Biochemist: The target is an HTH LytTR-type domain-containing protein from Paenibacillus, possibly just one domain of it, and the binder is a nanobody, numbered sequentially along its chain.

Target: MQLSVTRDVEGKSGFCSVSIDDIVFIEFDRILNRLYVHTIDNIYYTMGTLKYFVEGLNGCGYDFRLVDRNNAVHLLKIKRLDQKHKIAYFEEEISKKSKRCTIAYRNFDEVVTILEKLNQPVVIA

Starting nanobody: QVQLVESGGGLVQAGGSLRLSCAASGFDFDERSIAWYRQAPGKEREWVAAISYDGGYTKYADSVKGRFTISRDNAKNTVYLQMNSLKPEDTAVYYCYVDLPPDYWGQGTQVTVSA

Computed backbone of the complex, before any changes:
Amino acid sequence: MQLSVTRDVEGKSGFCSVSIDDIVFIEFDRILNRLYVHTIDNIYYTMGTLKYFVEGLNGCGYDFRLVDRNNAVHLLKIKRLDQKHKIAYFEEEISKKSKRCTIAYRNFDEVVTILEKLNQPVVIA
Amino acid sequence: QVQLVESGGGLVQAGGSLRLSCAASGFDFDERSIAWYRQAPGKEREWVAAISYDGGYTKYADSVKGRFTISRDNAKNTVYLQMNSLKPEDTAVYYCYVDLPPDYWGQGTQVTVSA
């Protein structure tokens, strides 16, 4: 499955496609009213609400979840959880350049439980 | 700790100019959009301008288009608001804002435009 997105905030670069399997999380920028579509190495842009995209993607058989007011995570892409700061990472070994997705403190334990039910191997640190 | 510290406000005559600064610390500034808001006495806080994380996209409220310019210097962790052709209606406390989550606001800087 593919999602139609742009490579810049204003869409001047034109539409391109990103594989949903490459998406690690979706972030809403409330200031600019834009959705940021994050892959491991890139960021792409679209418009809409996180709820709409989560429902639409999950209606296609994916597992996306709203984890705070600005973030929806692709559950099966999580590789590491920072328990102290409540951050999801999408690589087991992280660096300064690694993508990070914040999780609201009240939602963190639920995310851990869901990942266990999905049998997703996750480093919890 | 997240901090946003505005400066550069003051008293200016109508038609004049001011440049506001917002110094940021305690978060990854070059990964976040920043906005300016203002609040006049007895009114709700209103959005003025916004700038994307890399400075490549800017937005303005209709009331300030063509007069105000938002910019950023990511090496200095600072956002600017250049305000030209100021009017008495621009009199307000000006705030910078980031949405991490949670929301963070600066303390504000007063701008007063005399007739």

Where is the site?

Structural biologist: It spans target strand residues including E27, D29, Y36 and D68, and loop residues including V9, E10, R30, I31, L32, R69 and N70. All the structures and outcomes here are computed, not measured.

Biochemist: Would Y to E at position 53, with D to N at position 99, change the starting design's binding?

Structural biologist: Yes, it is predicted to bind far more weakly. Originally, Y53 in CDR2 hydrogen-bonds to target Y45, while D99 in CDR3 forms salt bridges with target R30 and R69 and a hydrogen bond with N70. The mutant has no reliable pose. Losing that charge could matter, but neither substitution is tested alone.

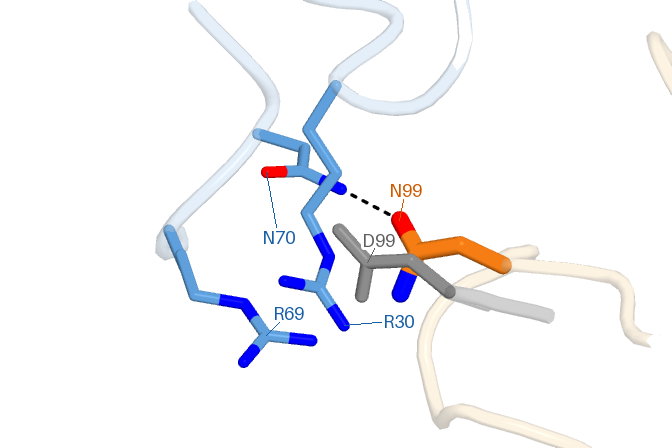
D to N at position 99 near target R30, R69 and N70, with the old side chain gray, the new one orange and target residues blue. Throughout, dashed lines are the polar contacts of just the one model drawn; a bond that most other predictions lack is treated as absent in the text.

Biochemist: What happens with Y to V at position 57?

Structural biologist: Predicted binding decreases. This CDR2 tyrosine rests against target V9, E10 and L32, and valine, probably too short, misses L32. Binder K59 also ends up near the like-charged target R34.

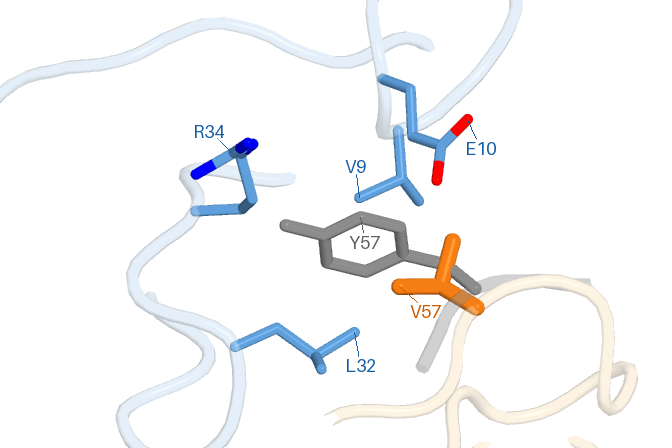
Y to V at position 57, with target V9, E10, L32 and R34.

Biochemist: Is Y to S at position 97 worth pursuing?

Structural biologist: No, it is expected to bind far worse. The CDR3 tyrosine lies against target I31, and with serine no dependable pose emerges. The ring's nonpolar cover may be what is missing.

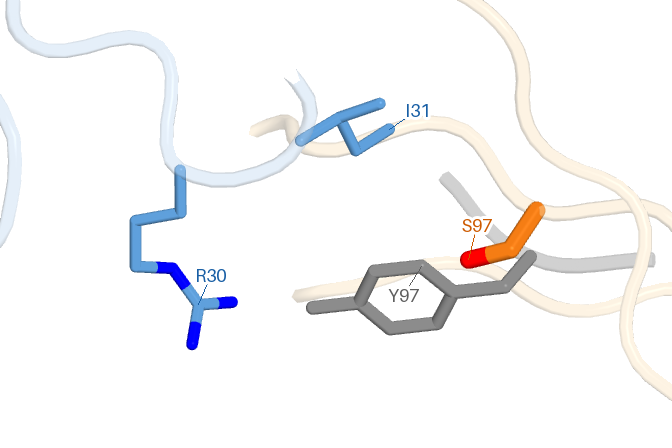
Y to S at position 97, with target R30 and I31.

Biochemist: Would S to L at position 33 tighten or loosen the grip?

Structural biologist: Loosen it greatly, by prediction. This CDR1 serine hydrogen-bonds to target D29 and nestles against I31 and L32. Leucine, bulkier and lacking a hydroxyl, leaves the pose uncertain.

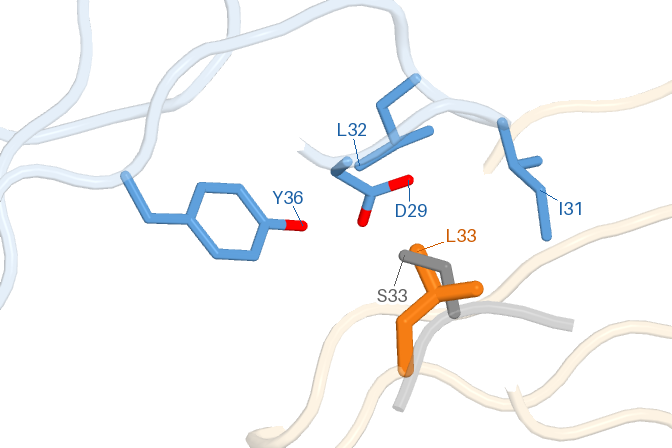
S to L at position 33, with target D29, I31, L32 and Y36.

Biochemist: Say we put in S to G at position 33. Gain, loss or no real change?

Structural biologist: A large predicted loss, again without a trustworthy pose. Glycine adds no bulk, so the serine itself seems to contribute, perhaps through its bond to target D29.

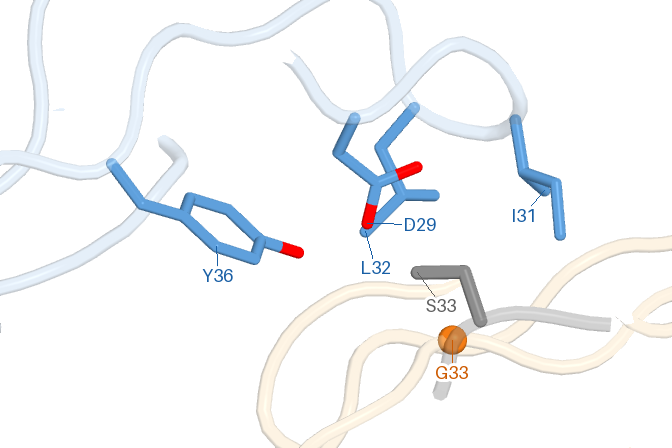
S to G at position 33, with target D29, I31, L32 and Y36.

Biochemist: Would Y to R at position 53 bind any differently?

Structural biologist: Yes, far more strongly in the prediction. Instead of bonding to target Y45, the residue forms a salt bridge with E27 and lies against Y36, though binder R32 loses its own bridge to E27. A long, positive side chain seems to suit an acid beside an aromatic ring. This becomes the best design so far.

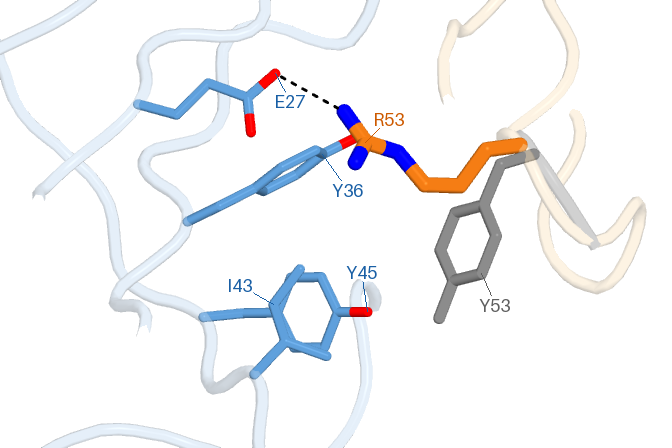
Y to R at position 53, with target E27, Y36, I43 and Y45.

Biochemist: On that design, what about D to T at position 28 with P to S at position 102?

Structural biologist: Predicted binding increases, and both are carried forward. Before and after, position 28 in CDR1 has no lasting contact and position 102 in CDR3 only grazes target R69. The contacts don't explain the gain or say which substitution supplies it.

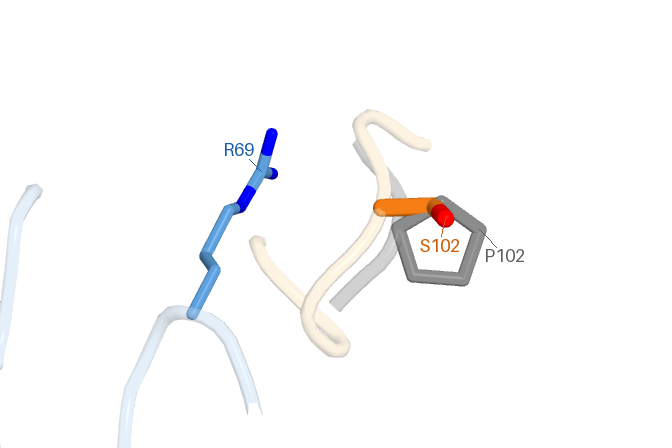
P to S at position 102, with target R69.

Biochemist: Is K to V at position 59 worth pursuing?

Structural biologist: Not for binding, which is predicted to be about unchanged. Either side chain at this CDR2 position just brushes target L32. Binder D99 loses its packing against target R30, apparently at little cost. Lysine stays.

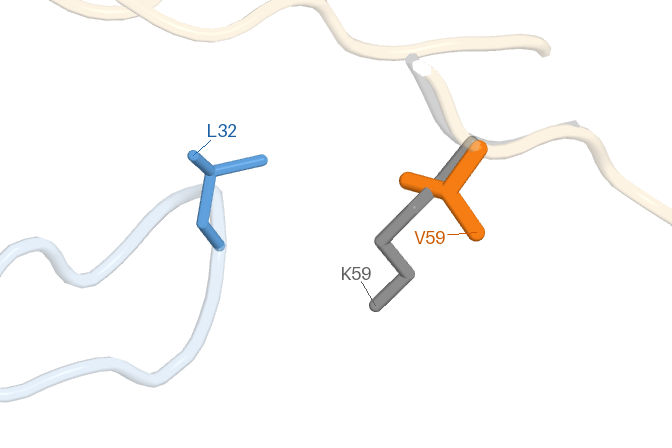
K to V at position 59, with target L32.

Biochemist: Would K to N at position 59, with S to G at position 102, tighten or loosen the grip?

Structural biologist: Loosen it, as modelled. Their faint contacts with target L32 and R69 disappear. Binder P101 leaves target D68, although binder D99 gains contact with target I31 and the backbone of binder L100 bonds to R69. Glycine may make CDR3 more flexible, but the two effects can't be separated.

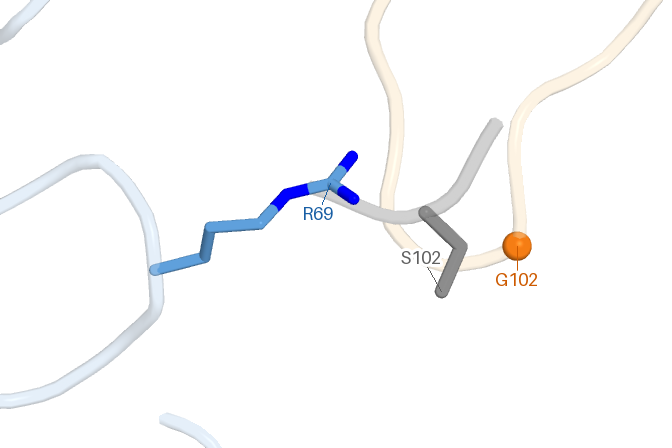
S to G at position 102, with target R69.

Biochemist: Say we introduce P to N at position 101. Gain, loss or no real change?

Structural biologist: A predicted gain. The CDR3 proline sits against target D68, with a backbone hydrogen bond to R69. Asparagine keeps the D68 contact and hydrogen-bonds to target T102 and the backbone of R69 and N70. Its amide can both donate and accept bonds, which plausibly outweighs binder D99 losing its packing against target R30. This is now the best design so far.

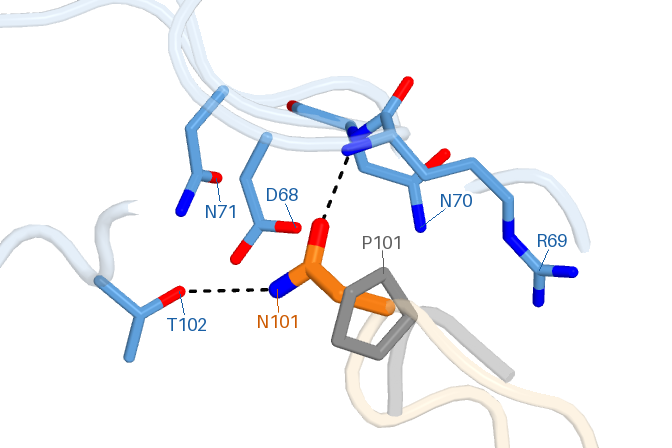
P to N at position 101, with target D68, R69, N70, N71 and T102.

Biochemist: Would A to R at position 35 bind differently from that?

Structural biologist: Yes, far more weakly by prediction. The CDR1 alanine touches target I31. Arginine does too, and even bonds to its backbone, so the contacts don't explain the drop. A large charged group may be hard to accommodate there.

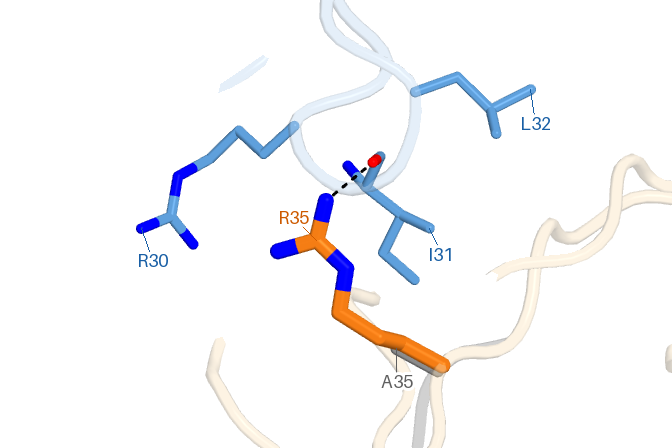
A to R at position 35, with target R30, I31 and L32.

Biochemist: What happens with S to Q at position 33?

Structural biologist: Predicted binding falls sharply. Serine by now hydrogen-bonds to target D29 and Y36. Glutamine keeps those bonds and the I31 and L32 contacts, and also presses against D29 and Y36. Taken with leucine and glycine, this suggests the position needs to be both small and polar.

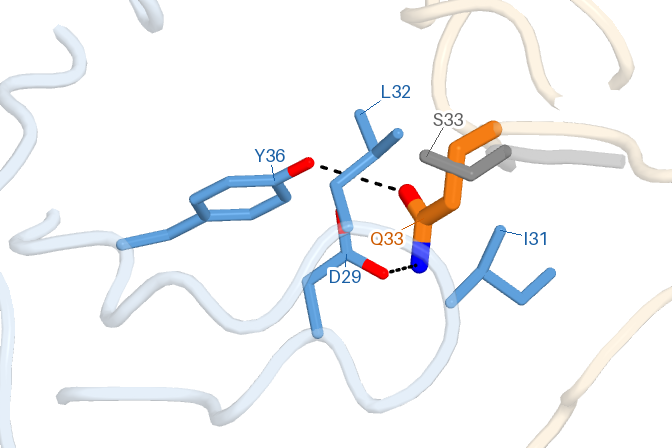
S to Q at position 33, with target D29, I31, L32 and Y36.

Biochemist: Is S to T at position 102 worth pursuing?

Structural biologist: Not for binding; the prediction hardly moves. Both only skim target R69, so the extra methyl seems immaterial. Serine stays.

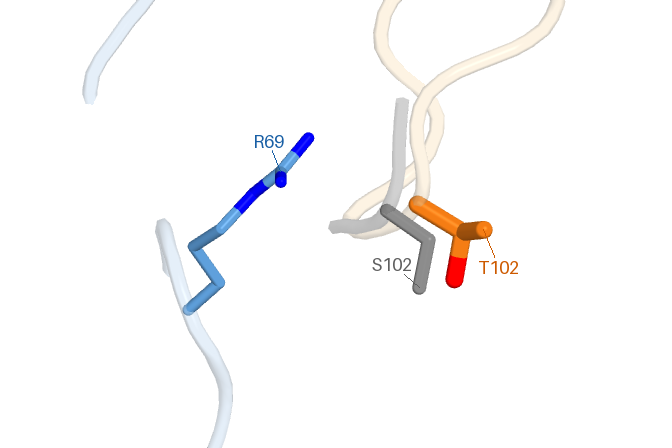
S to T at position 102, with target R69.

Biochemist: Would D to W at position 103 tighten or loosen the grip?

Structural biologist: It is expected to loosen it greatly. This CDR3 aspartate forms salt bridges with target R30 and R69, whereas tryptophan merely leans on R69, as binder N101 now does too. Binder Y97 also loses a hydrogen bond it has been making to R30. Packing seems a poor replacement for charge pairing here.

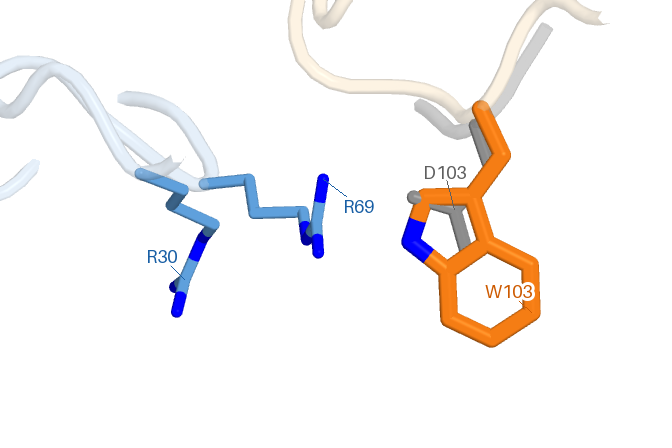
D to W at position 103, with target R30 and R69.

Biochemist: Say we try A to W at position 50. Gain, loss or no real change?

Structural biologist: A modelled loss. The CDR2 alanine scarcely reaches target I31 and L32. Tryptophan contacts both and bonds to D29, while binder Y37 and W47 reach target I31 and binder Y57 reaches target D8. But binder S33 loses its contacts with target I31, L32 and Y36, so the ring may be crowding out a better-fitting neighbor.

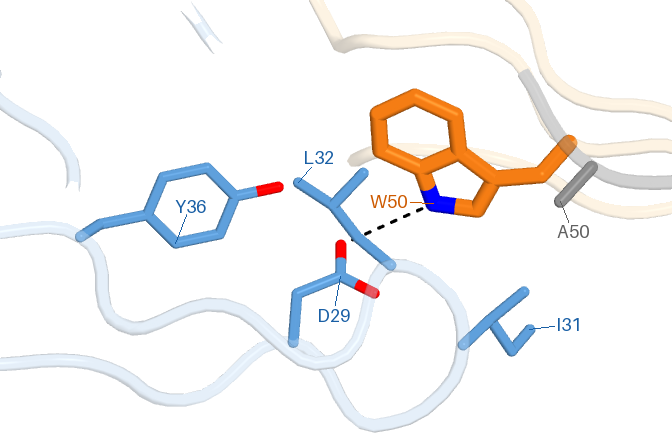
A to W at position 50, with target D29, I31, L32 and Y36.

Biochemist: Would Y to L at position 97, with D to S at position 99, change binding?

Structural biologist: Yes, it is predicted to be far weaker. Leucine loses the bond to target R30 and hardly reaches I31. Serine bonds to R30 and touches I31, but gives up the aspartate's salt bridges and N70 bond. CDR3 gains backbone bonds to target R69 and N70, yet binder N101 loses its hold on target D68, N70 and T102. Either substitution could be responsible.

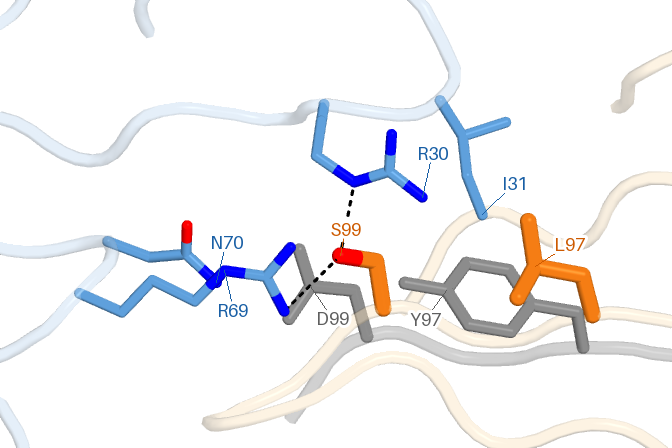
Y to L at position 97 and D to S at position 99, with target R30, I31, R69 and N70.

Biochemist: What happens with N to S at position 101?

Structural biologist: Predicted binding decreases. Serine only brushes target D68 and R69, probably too short for asparagine's hydrogen bonds. Binder Y97 also loses its bond to target R30, though binder D99 packs there again.

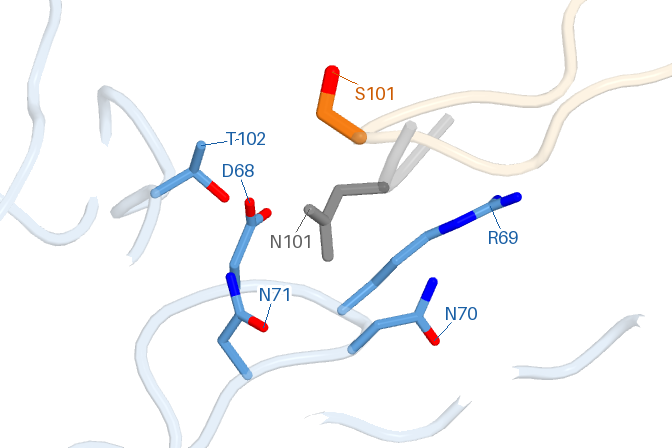
N to S at position 101, with target D68, R69, N70, N71 and T102.

Biochemist: Is Y to F at position 57 worth pursuing?

Structural biologist: Not for binding, which is computed to be much the same. Phenylalanine keeps the contacts with target V9, E10 and L32. Given the valine result, the ring appears to matter and the hydroxyl doesn't. Tyrosine stays.

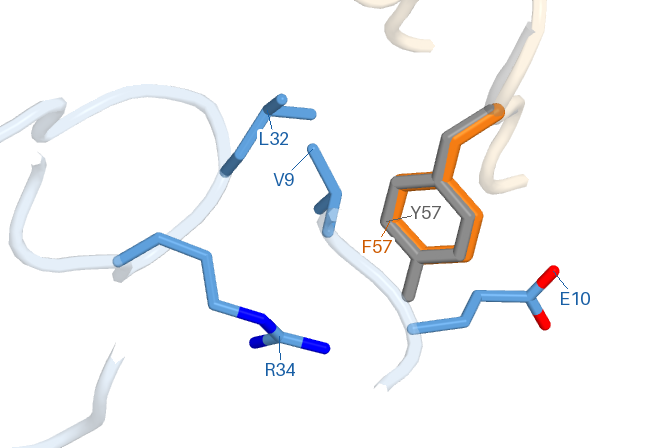
Y to F at position 57, with target V9, E10, L32 and R34.

Biochemist: Which design is best overall?

Structural biologist: The one carrying D to T at position 28, Y to R at position 53, P to N at position 101 and P to S at position 102. It is predicted to bind far better than the start, with a confidently modelled interface.

Final nanobody: QVQLVESGGGLVQAGGSLRLSCAASGFTFDERSIAWYRQAPGKEREWVAAISRDGGYTKYADSVKGRFTISRDNAKNTVYLQMNSLKPEDTAVYYCYVDLNSDYWGQGTQVTVSA

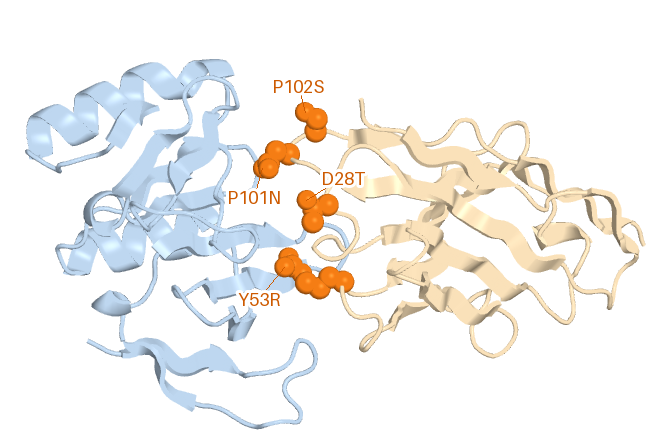
The final complex, with the target pale blue, the binder pale orange and side chains that differ from the start as orange spheres.

Biochemist: So what does this target want from a binder?

Structural biologist: The predictions favor matched charges around a snug nonpolar patch. Binder R53 pairs with target E27, as does binder R32 in the final model, and binder E31 pairs with target R100. Aspartates at binder positions 99 and 103 face target R30 and R69, and asparagine at 101 bonds to the neighboring target backbone.

Around target I31 and L32, they favor serine at binder position 33, alanines at 35 and 50, tyrosine at 97 and an aromatic ring at 57. Binder positions 59 and 102 tolerate some change. They argue against adding bulk at 33, 35 or 50, shrinking 33, 57, 97 or 101, and removing the CDR3 acids, even when the replacement makes new contacts.